# A minibinder against a Knr4/Smi1-like domain protein

The target was a Knr4/Smi1-like domain-containing protein, represented by this sequence: MKPLSTERLPKDFWYPTGYIRVLESGLVDLEPWKILDAEQVEFHREGLALRYPARRLLPFANRQDMDDIACWDLERGNQPVVIIHDYASPGWESRGEFADFYSWLREAVEDFIIFDQV

Its site combined a helix bearing aromatic side chains with several acidic loops. The starting binder was a three-helix miniprotein of 73 residues: RKFEEKRKMIEIRKKFKDVLFKGGPDARKQMDAFIEEFKETFEEIKDELDEEDVKEYESQLRNMERWKEEASQ

Predicted starting complex, target first:
């Protein structure tokens, strides 16, 4: 799978090395979470920009069992991740925050383990 | 039984998203069909679901319609 190409990223953003490592390892399907490919990133980025114009978001994963999207929160820099519940009323969309990609990944692995047990 | 139907609803959404992102001349018809299948499966178990689950699936159904319309632009 290929991420959104670097020339399409914001000028001051670069992928965390952990994200690249996850992609290169093929660790992209942690049901219910799925790492987005470039087309899916663009689709969600465009929709999120329309619905939440006060935010600067770069999506990288979504949940298949609900409409949560994991995004880098570009207003806060290269590291922070915010979970957006898509189509929530503006101001009510945040479902959680993580300090960085690996912090999110730890929770995504827990979600994957728990999901198998239902 | 309802666990199987909840799983089926997730699989329907995965298929819907595959069509949504890939596009093509029949994409809208295919998305409409997956939305209807999702709704039918939801109605089969709706009486067995708690209020929170009902609200979640109703929201997902609305969002599938919204994404379908976004893709048509």
């Amino acid at each position: 799978m290929k991420p959104l190409s670097t020339e399409r990223l914001p000028k001051d953003f670069w992928y965390p090395t952990g994200y690249i490592r996850v992609l290169e390892s093929g660790l992209v399907d942690l049901e219910p979470w799925k790492i987005l490919d470039a087309e899916q990133v663009e689709f969600h980025r465009e929709g999120l920009a329309l619905r939440y114009p006060a935010r600067r978001l770069l999506p990288f994963a979504n949940r298949q069992d609900m409409d949560d999207i994991a995004c880098w929160d570009l207003e806060r820099g290269n590291q922070p991740v915010v979970i957006i519940h898509d189509y929530a009323s503006p101001g009510w969309e945040s479902r959680g925050e993580f300090a960085d990609f690996y912090s999110w990944l730890r929770e995504a692995v827990e979600d994957f383990i728990i999901f198998d047990q239902v | 039984r309802k666990f199987e139907e909840k799983r089926k609803m997730i699989e329907i959404r995965k298929k819907f998203k595959d069509v949504l992102f890939k596009g093509g001349p029949d994409a809208r018809k295919q998305m409409d069909a997956f939305i209807e299948e999702f709704k039918e499966t939801f109605e089969e178990i709706k009486d067995e679901l708690d209020e929170e689950d009902v609200k979640e699936y109703e929201s997902q159904l609305r969002n599938m319609e919204r994404w379908k319309e976004e893709a048509s632009q």

The binder's first and third helices faced target Phe43 and Arg51 on that helix, together with the loops carrying Glu31, Gln64 to Asp67, and Tyr87. All structures and binding changes described here were computed, not observed experimentally. Each design was compared with the best one so far, called the template.

## Lys14→Met, Leu20→Tyr and Glu70→Gly

Three replacements were made together. Binder Lys14 had paired with target Glu31 and touched Gln64, Leu20 had rested against target Phe43, and Glu70 had bonded to target Arg51 and Tyr87. The predicted outcome for binding was a steep decline. The variant could not be placed reliably on the target. Lost salt bridges may have contributed, but no single replacement could be blamed.

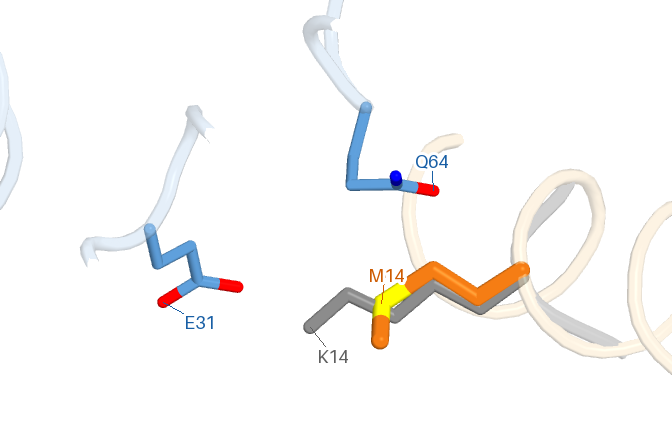
Lys14→Met overlaid on the template's pose, with the old side chain gray, the new one orange, and target Glu31 and Gln64 blue. The close-ups each come from a single predicted structure, whose polar contacts are dashed; some don't hold up in repeat predictions, and the text doesn't count them.

## Arg66→Gly

Binder Arg66, in the third helix, lay against target Tyr87. In the glycine mutant, predicted binding was preserved. Gly66 only grazed the ring, while binder Asn63 gained a hydrogen bond to the backbone of target Asp86, possibly compensating. The template was kept.

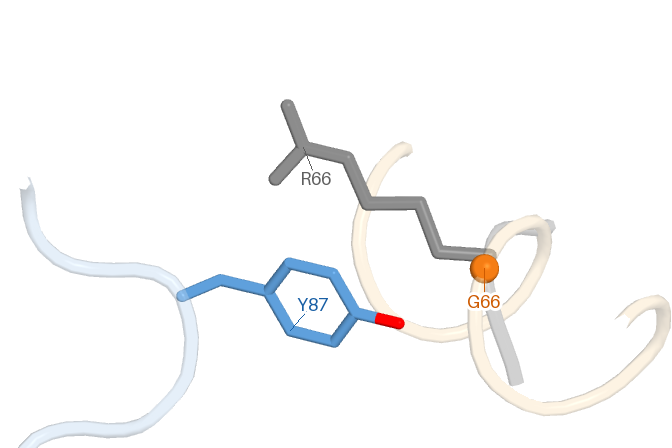
Arg66→Gly beside target Tyr87.

## Leu20→Val

Valine replaced binder Leu20, a first-helix partner of target Phe43. Relative to the template, this was predicted to disfavor complex formation. Valine still reached Phe43, but binder Trp67 lost contact with target Asp67, even as the first helix gained contacts elsewhere. The shorter side chain perhaps covered the ring less well.

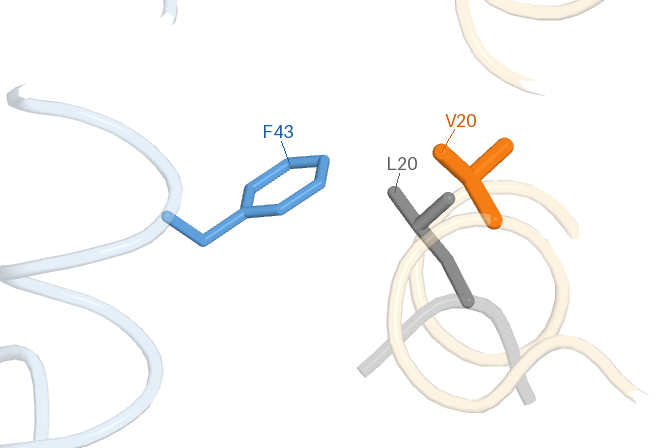
Leu20→Val beside target Phe43.

## Asp53→Thr

Binder Asp53, in the third helix, had no lasting contact with the target. With threonine there, affinity was expected to stay put. Threonine also lay clear of the interface and was not adopted.

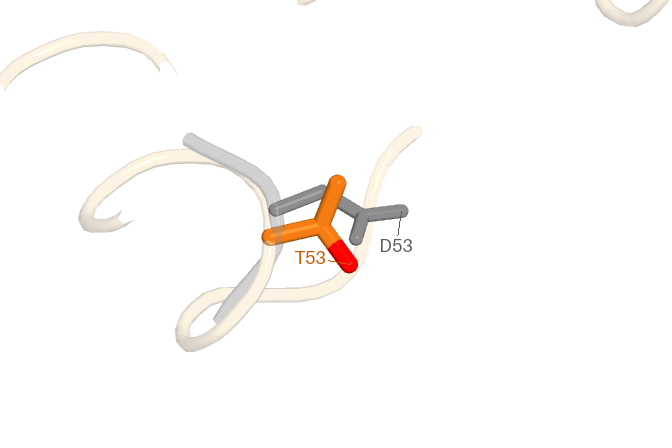
Asp53→Thr, with no target residue close enough to draw.

## Glu70→Gln

Glutamine replaced binder Glu70, which had formed a salt bridge with target Arg51 and a hydrogen bond with Tyr87 from the end of the third helix. In the prediction, this helped binding, and the design became the template.

Gln70 lay against target Phe43 and hydrogen-bonded to its backbone and to Arg51, although binder Trp67 lost contact with target Tyr87. Unlike a carboxylate, an amide can donate a hydrogen bond to a backbone carbonyl, and engaging Phe43 apparently outweighed the salt bridge.

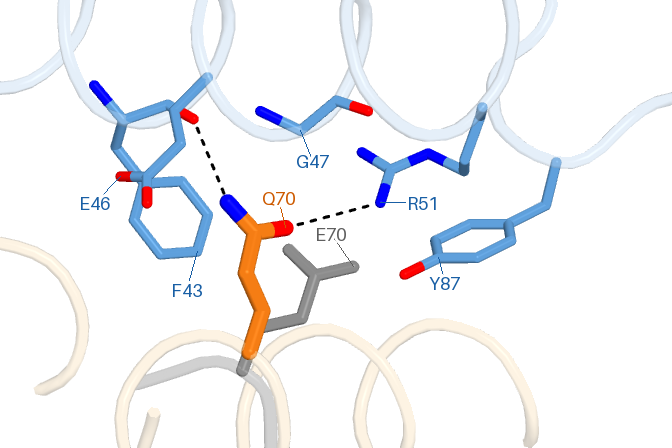
Glu70→Gln among target Phe43, Arg51 and Tyr87.

## Trp67→Tyr

In the new template, binder Trp67 of the third helix touched target Phe43, His44 and Asp67 and hydrogen-bonded to Asp86. With tyrosine installed, the design was predicted to be a superior binder, and it was carried forward.

Tyr67 kept the interactions with Phe43, His44 and Asp86 and exchanged target Asp67 for Tyr87. Binder Arg13 also settled against target Met66. The smaller ring probably fitted this aromatic cluster better while still offering a hydrogen bond donor.

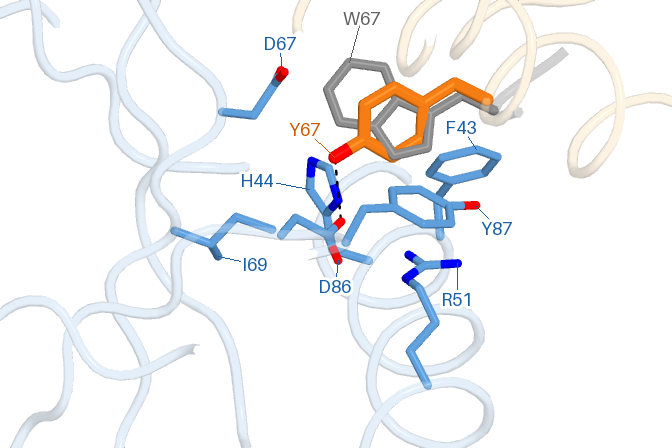
Trp67→Tyr among target Phe43, His44, Asp67, Asp86 and Tyr87.

## Phe34→Leu, Tyr67→Trp and Gln70→Glu

This design replaced binder Phe34, in the second helix away from the target, and restored the original residues at positions 67 and 70, where tyrosine and glutamine had both touched target Phe43. The computed result was a large decline in binding.

Leu34 stayed off the interface. Trp67 retained the aromatic contacts but lacked the bond to target Asp86, and Glu70 left Phe43 for target Arg51 and Tyr87. Undoing the earlier gains plausibly explained the loss, though an effect of Leu34 on the fold could not be excluded.

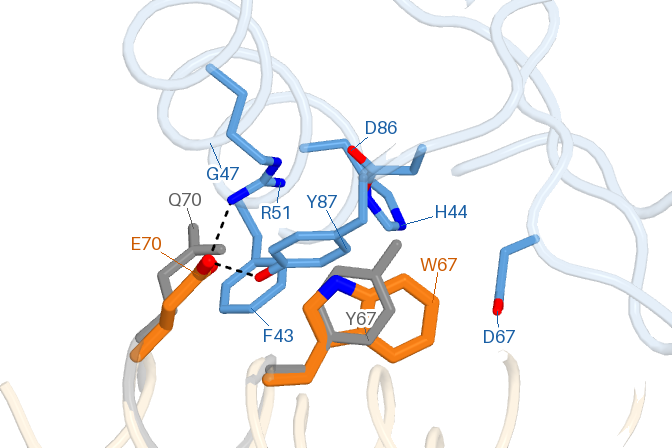
Tyr67→Trp and Gln70→Glu near target Phe43, His44, Arg51, Asp86 and Tyr87.

## Asp18→Asn

Binder Asp18, in the first helix, had no regular target partner. The asparagine mutant retained its modelled binding. It found no partner either, suggesting that this charge mattered little, and the template stood.

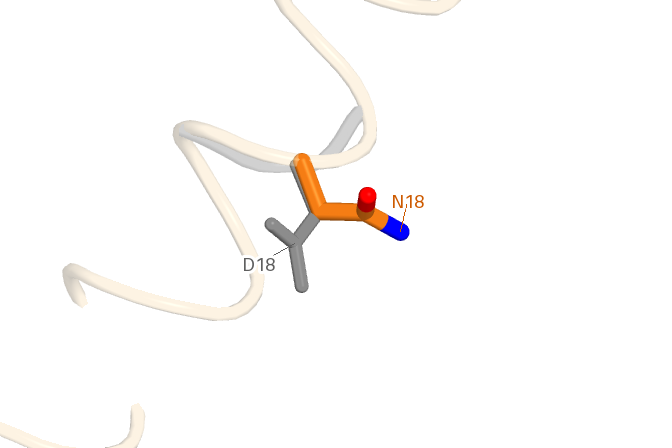
Asp18→Asn, with no target residue within drawing range.

## Leu20→Ile, Gln30→Lys and Glu51→Pro

Of these binder residues, only Leu20 met the target, at Phe43; Gln30 and Glu51 sat clear of it in the second and third helices. Together, the replacements were predicted to leave complex formation unaffected, and none was kept.

Ile20 still touched Phe43, Lys30 and Pro51 stayed clear, and binder Phe21 traded target His44 for Glu39. Isoleucine may have preserved bulk that valine lacked, although it was not tested alone.

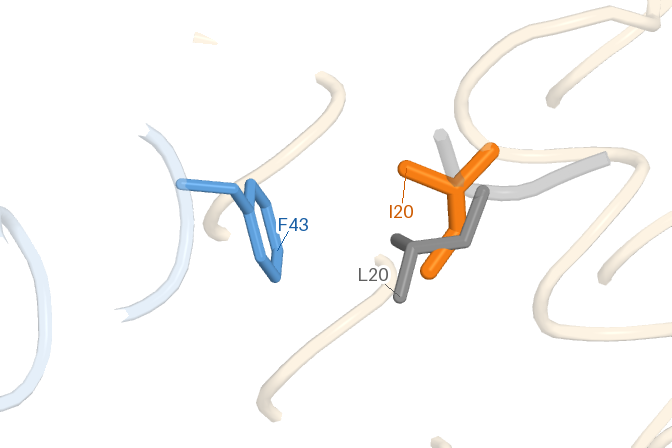
Leu20→Ile beside target Phe43.

## Phe3→Arg

Binder Phe3, early in the first helix, leaned on target Val118. With arginine there, affinity was expected to hold steady. Arginine kept the contact, presumably through its aliphatic stem, so a ring seemed unnecessary. The template was unchanged.

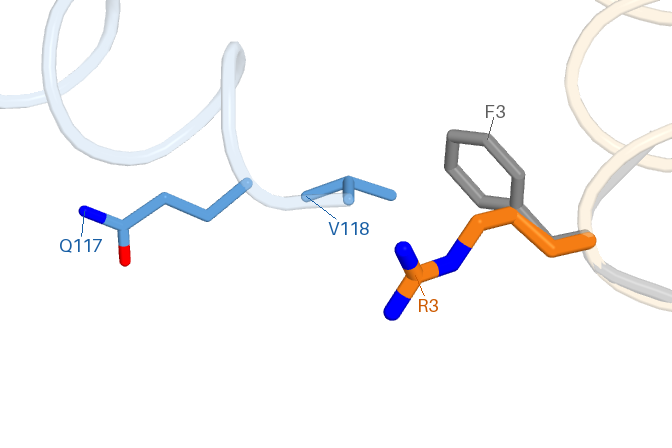
Phe3→Arg near target Gln117 and Val118.

## Lys17→Glu

Glutamate replaced binder Lys17, which had hydrogen-bonded from the first helix to the backbone of target Arg63. This hurt predicted binding severely, and no dependable arrangement of the complex emerged. Beyond removing a donor, it brought negative charge toward the acidic loop carrying target Asp67, making repulsion a likely cause.

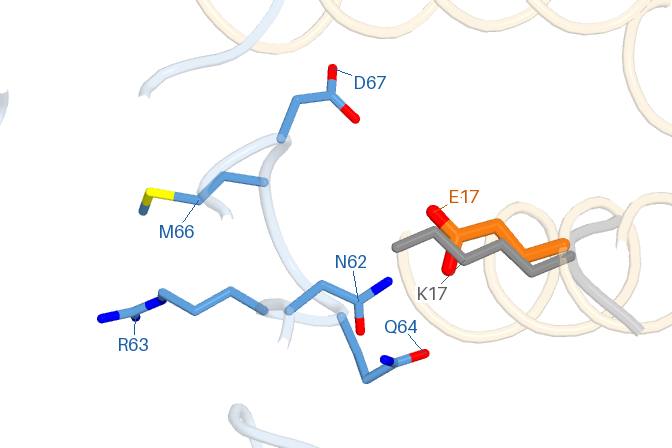
Lys17→Glu overlaid on the template's pose, near target Arg63, Gln64 and Asp67.

## Glu65→Gln

Binder Glu65, in the third helix, did not engage the target. With glutamine installed, the design was modelled as an equivalent binder and was not retained. Gln65 remained unengaged, and binder Ile10 lost contact with target Gln64 at no evident cost.

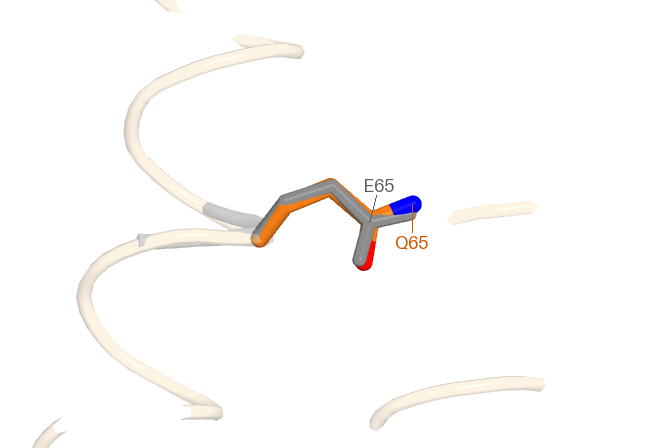
Glu65→Gln, with no target residue near enough to show.

## Ile10→Val

Binder Ile10, nestled against target Gln64, Asp65 and Phe115, was shortened to valine. The predicted outcome was essentially no change. Valine reached the same residues, and its first-helix neighbors Arg7 and Lys14 gained contacts with target Phe115 and Glu31, respectively, while Phe3 left target Val118. Either branched side chain seemed adequate, and isoleucine stayed.

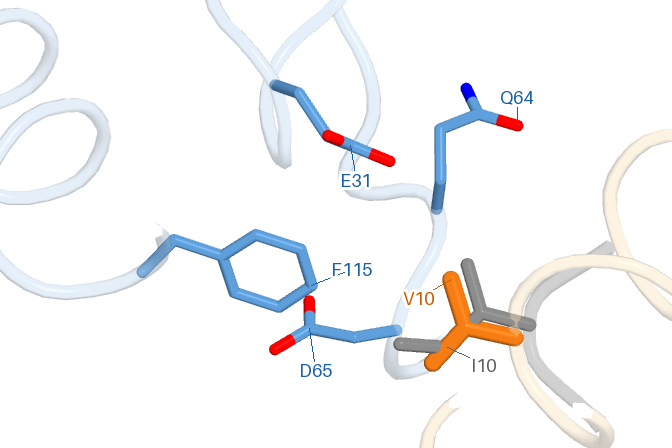
Ile10→Val among target Glu31, Gln64, Asp65 and Phe115.

## Gln70→Arg

Binder Gln70 rested on target Phe43 and bonded to its backbone. In the arginine mutant, computed binding was diminished. Arg70 kept both interactions but placed a positive charge near target Arg51, which probably repelled it.

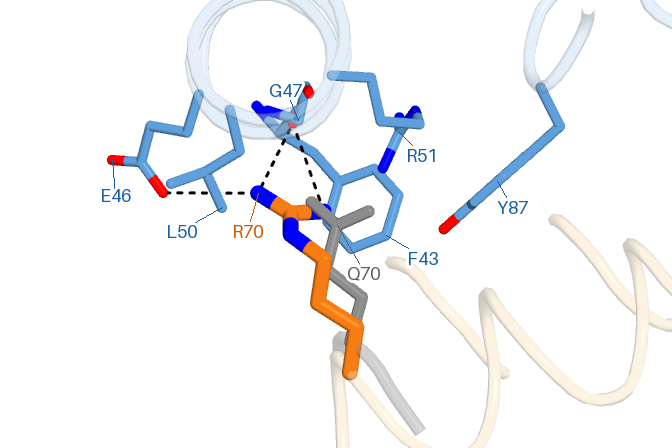
Gln70→Arg near target Phe43, Arg51 and Tyr87.

## Glu56→Ser

Binder Glu56, in the third helix, only brushed target Met66 and His85. Serine was predicted to leave complex formation much as it was. It lost those apparently dispensable contacts, while binder Gln60 met target Met66. The template remained.

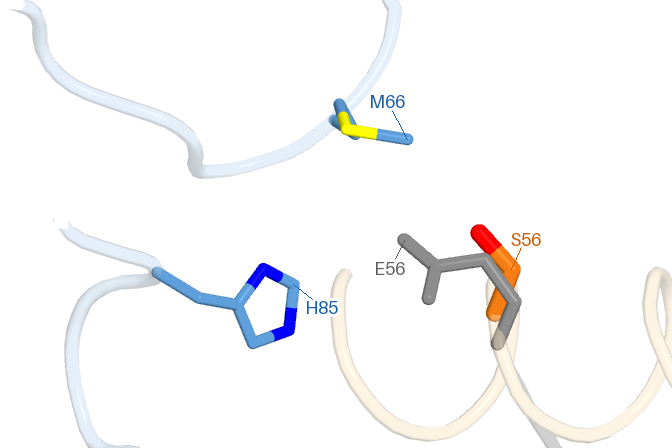
Glu56→Ser near target Met66 and His85.

## Phe3→Met

Methionine replaced binder Phe3, the partner of target Val118. Affinity was expected to stay about level. Like arginine, methionine maintained the contact, suggesting a permissive position, and it was not adopted.

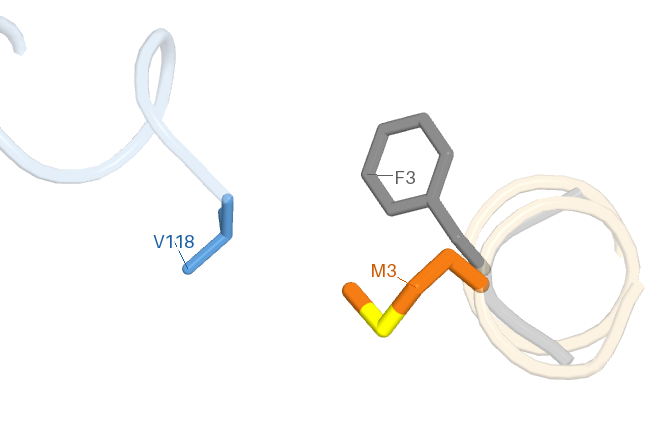
Phe3→Met beside target Val118.

## Lys15→Glu

Binder Lys15, in the first helix, made no persistent target contact. Reversing its charge appeared neutral for predicted binding, and lysine stayed. Glu15 also lay off the interface, which probably explained the contrast with position 17.

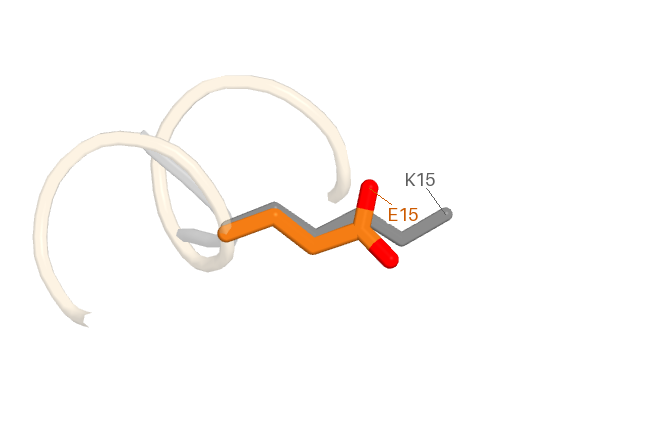
Lys15→Glu, with no target residue close enough to appear.

## Lys17→Thr, Leu61→Ala and Arg66→Gly

Binder Lys17 had bonded to the backbone of target Arg63, Leu61 in the third helix had no target partner, and Arg66 had lain against target Tyr87. With all three replacements installed, the design was predicted to be a superior binder and became the template.

Neither Thr17 nor Ala61 engaged the target, and Gly66 merely skimmed Tyr87. The contacts did not explain the gain, and no single replacement could be credited. The result did suggest that the lysine's hydrogen bond was dispensable in this setting.

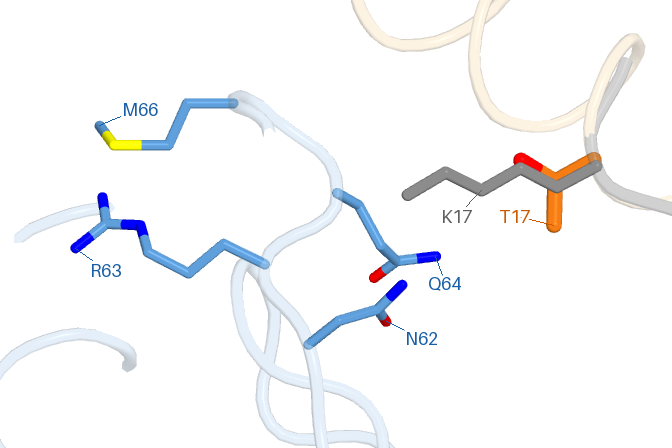
Lys17→Thr near target Asn62, Arg63, Gln64 and Met66.

## The final design and the target's preferences

The best design carried Lys17→Thr, Leu61→Ala, Arg66→Gly, Trp67→Tyr and Glu70→Gln. Its interface was modelled with confidence, and its predicted binding was far better than at the start. Its sequence was: RKFEEKRKMIEIRKKFTDVLFKGGPDARKQMDAFIEEFKETFEEIKDELDEEDVKEYESQARNMEGYKEQASQ

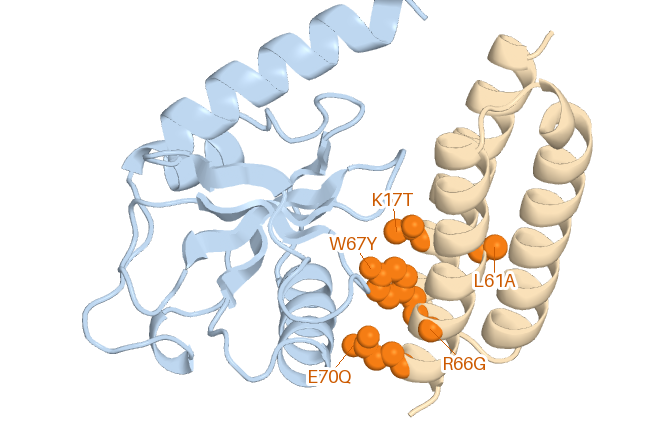
The final complex, with the target pale blue, the binder pale orange, and side chains that differ from the start as orange spheres.

The predictions favored a binder that surrounded target Phe43. Tyrosine at binder position 67 joined the aromatic cluster and bonded to target Asp86, while neutral glutamine at 70 reached the Phe43 backbone and outperformed both glutamate and arginine. Binder Phe21 and a leucine-sized hydrophobic residue at 20 completed the patch.

Along the loops, binder Arg7 and Lys14 paired with target Glu31, binder Arg13 and Asn63 engaged target Asp67, and binder Gln60 bonded to the backbone of target Asp65, although none of these was tested alone. Isoleucine or valine suited binder position 10, against target Phe115.

The predictions disfavored glutamate at binder position 17, valine at 20 and either charge at 70, whereas single replacements at the rim or away from the interface made little difference.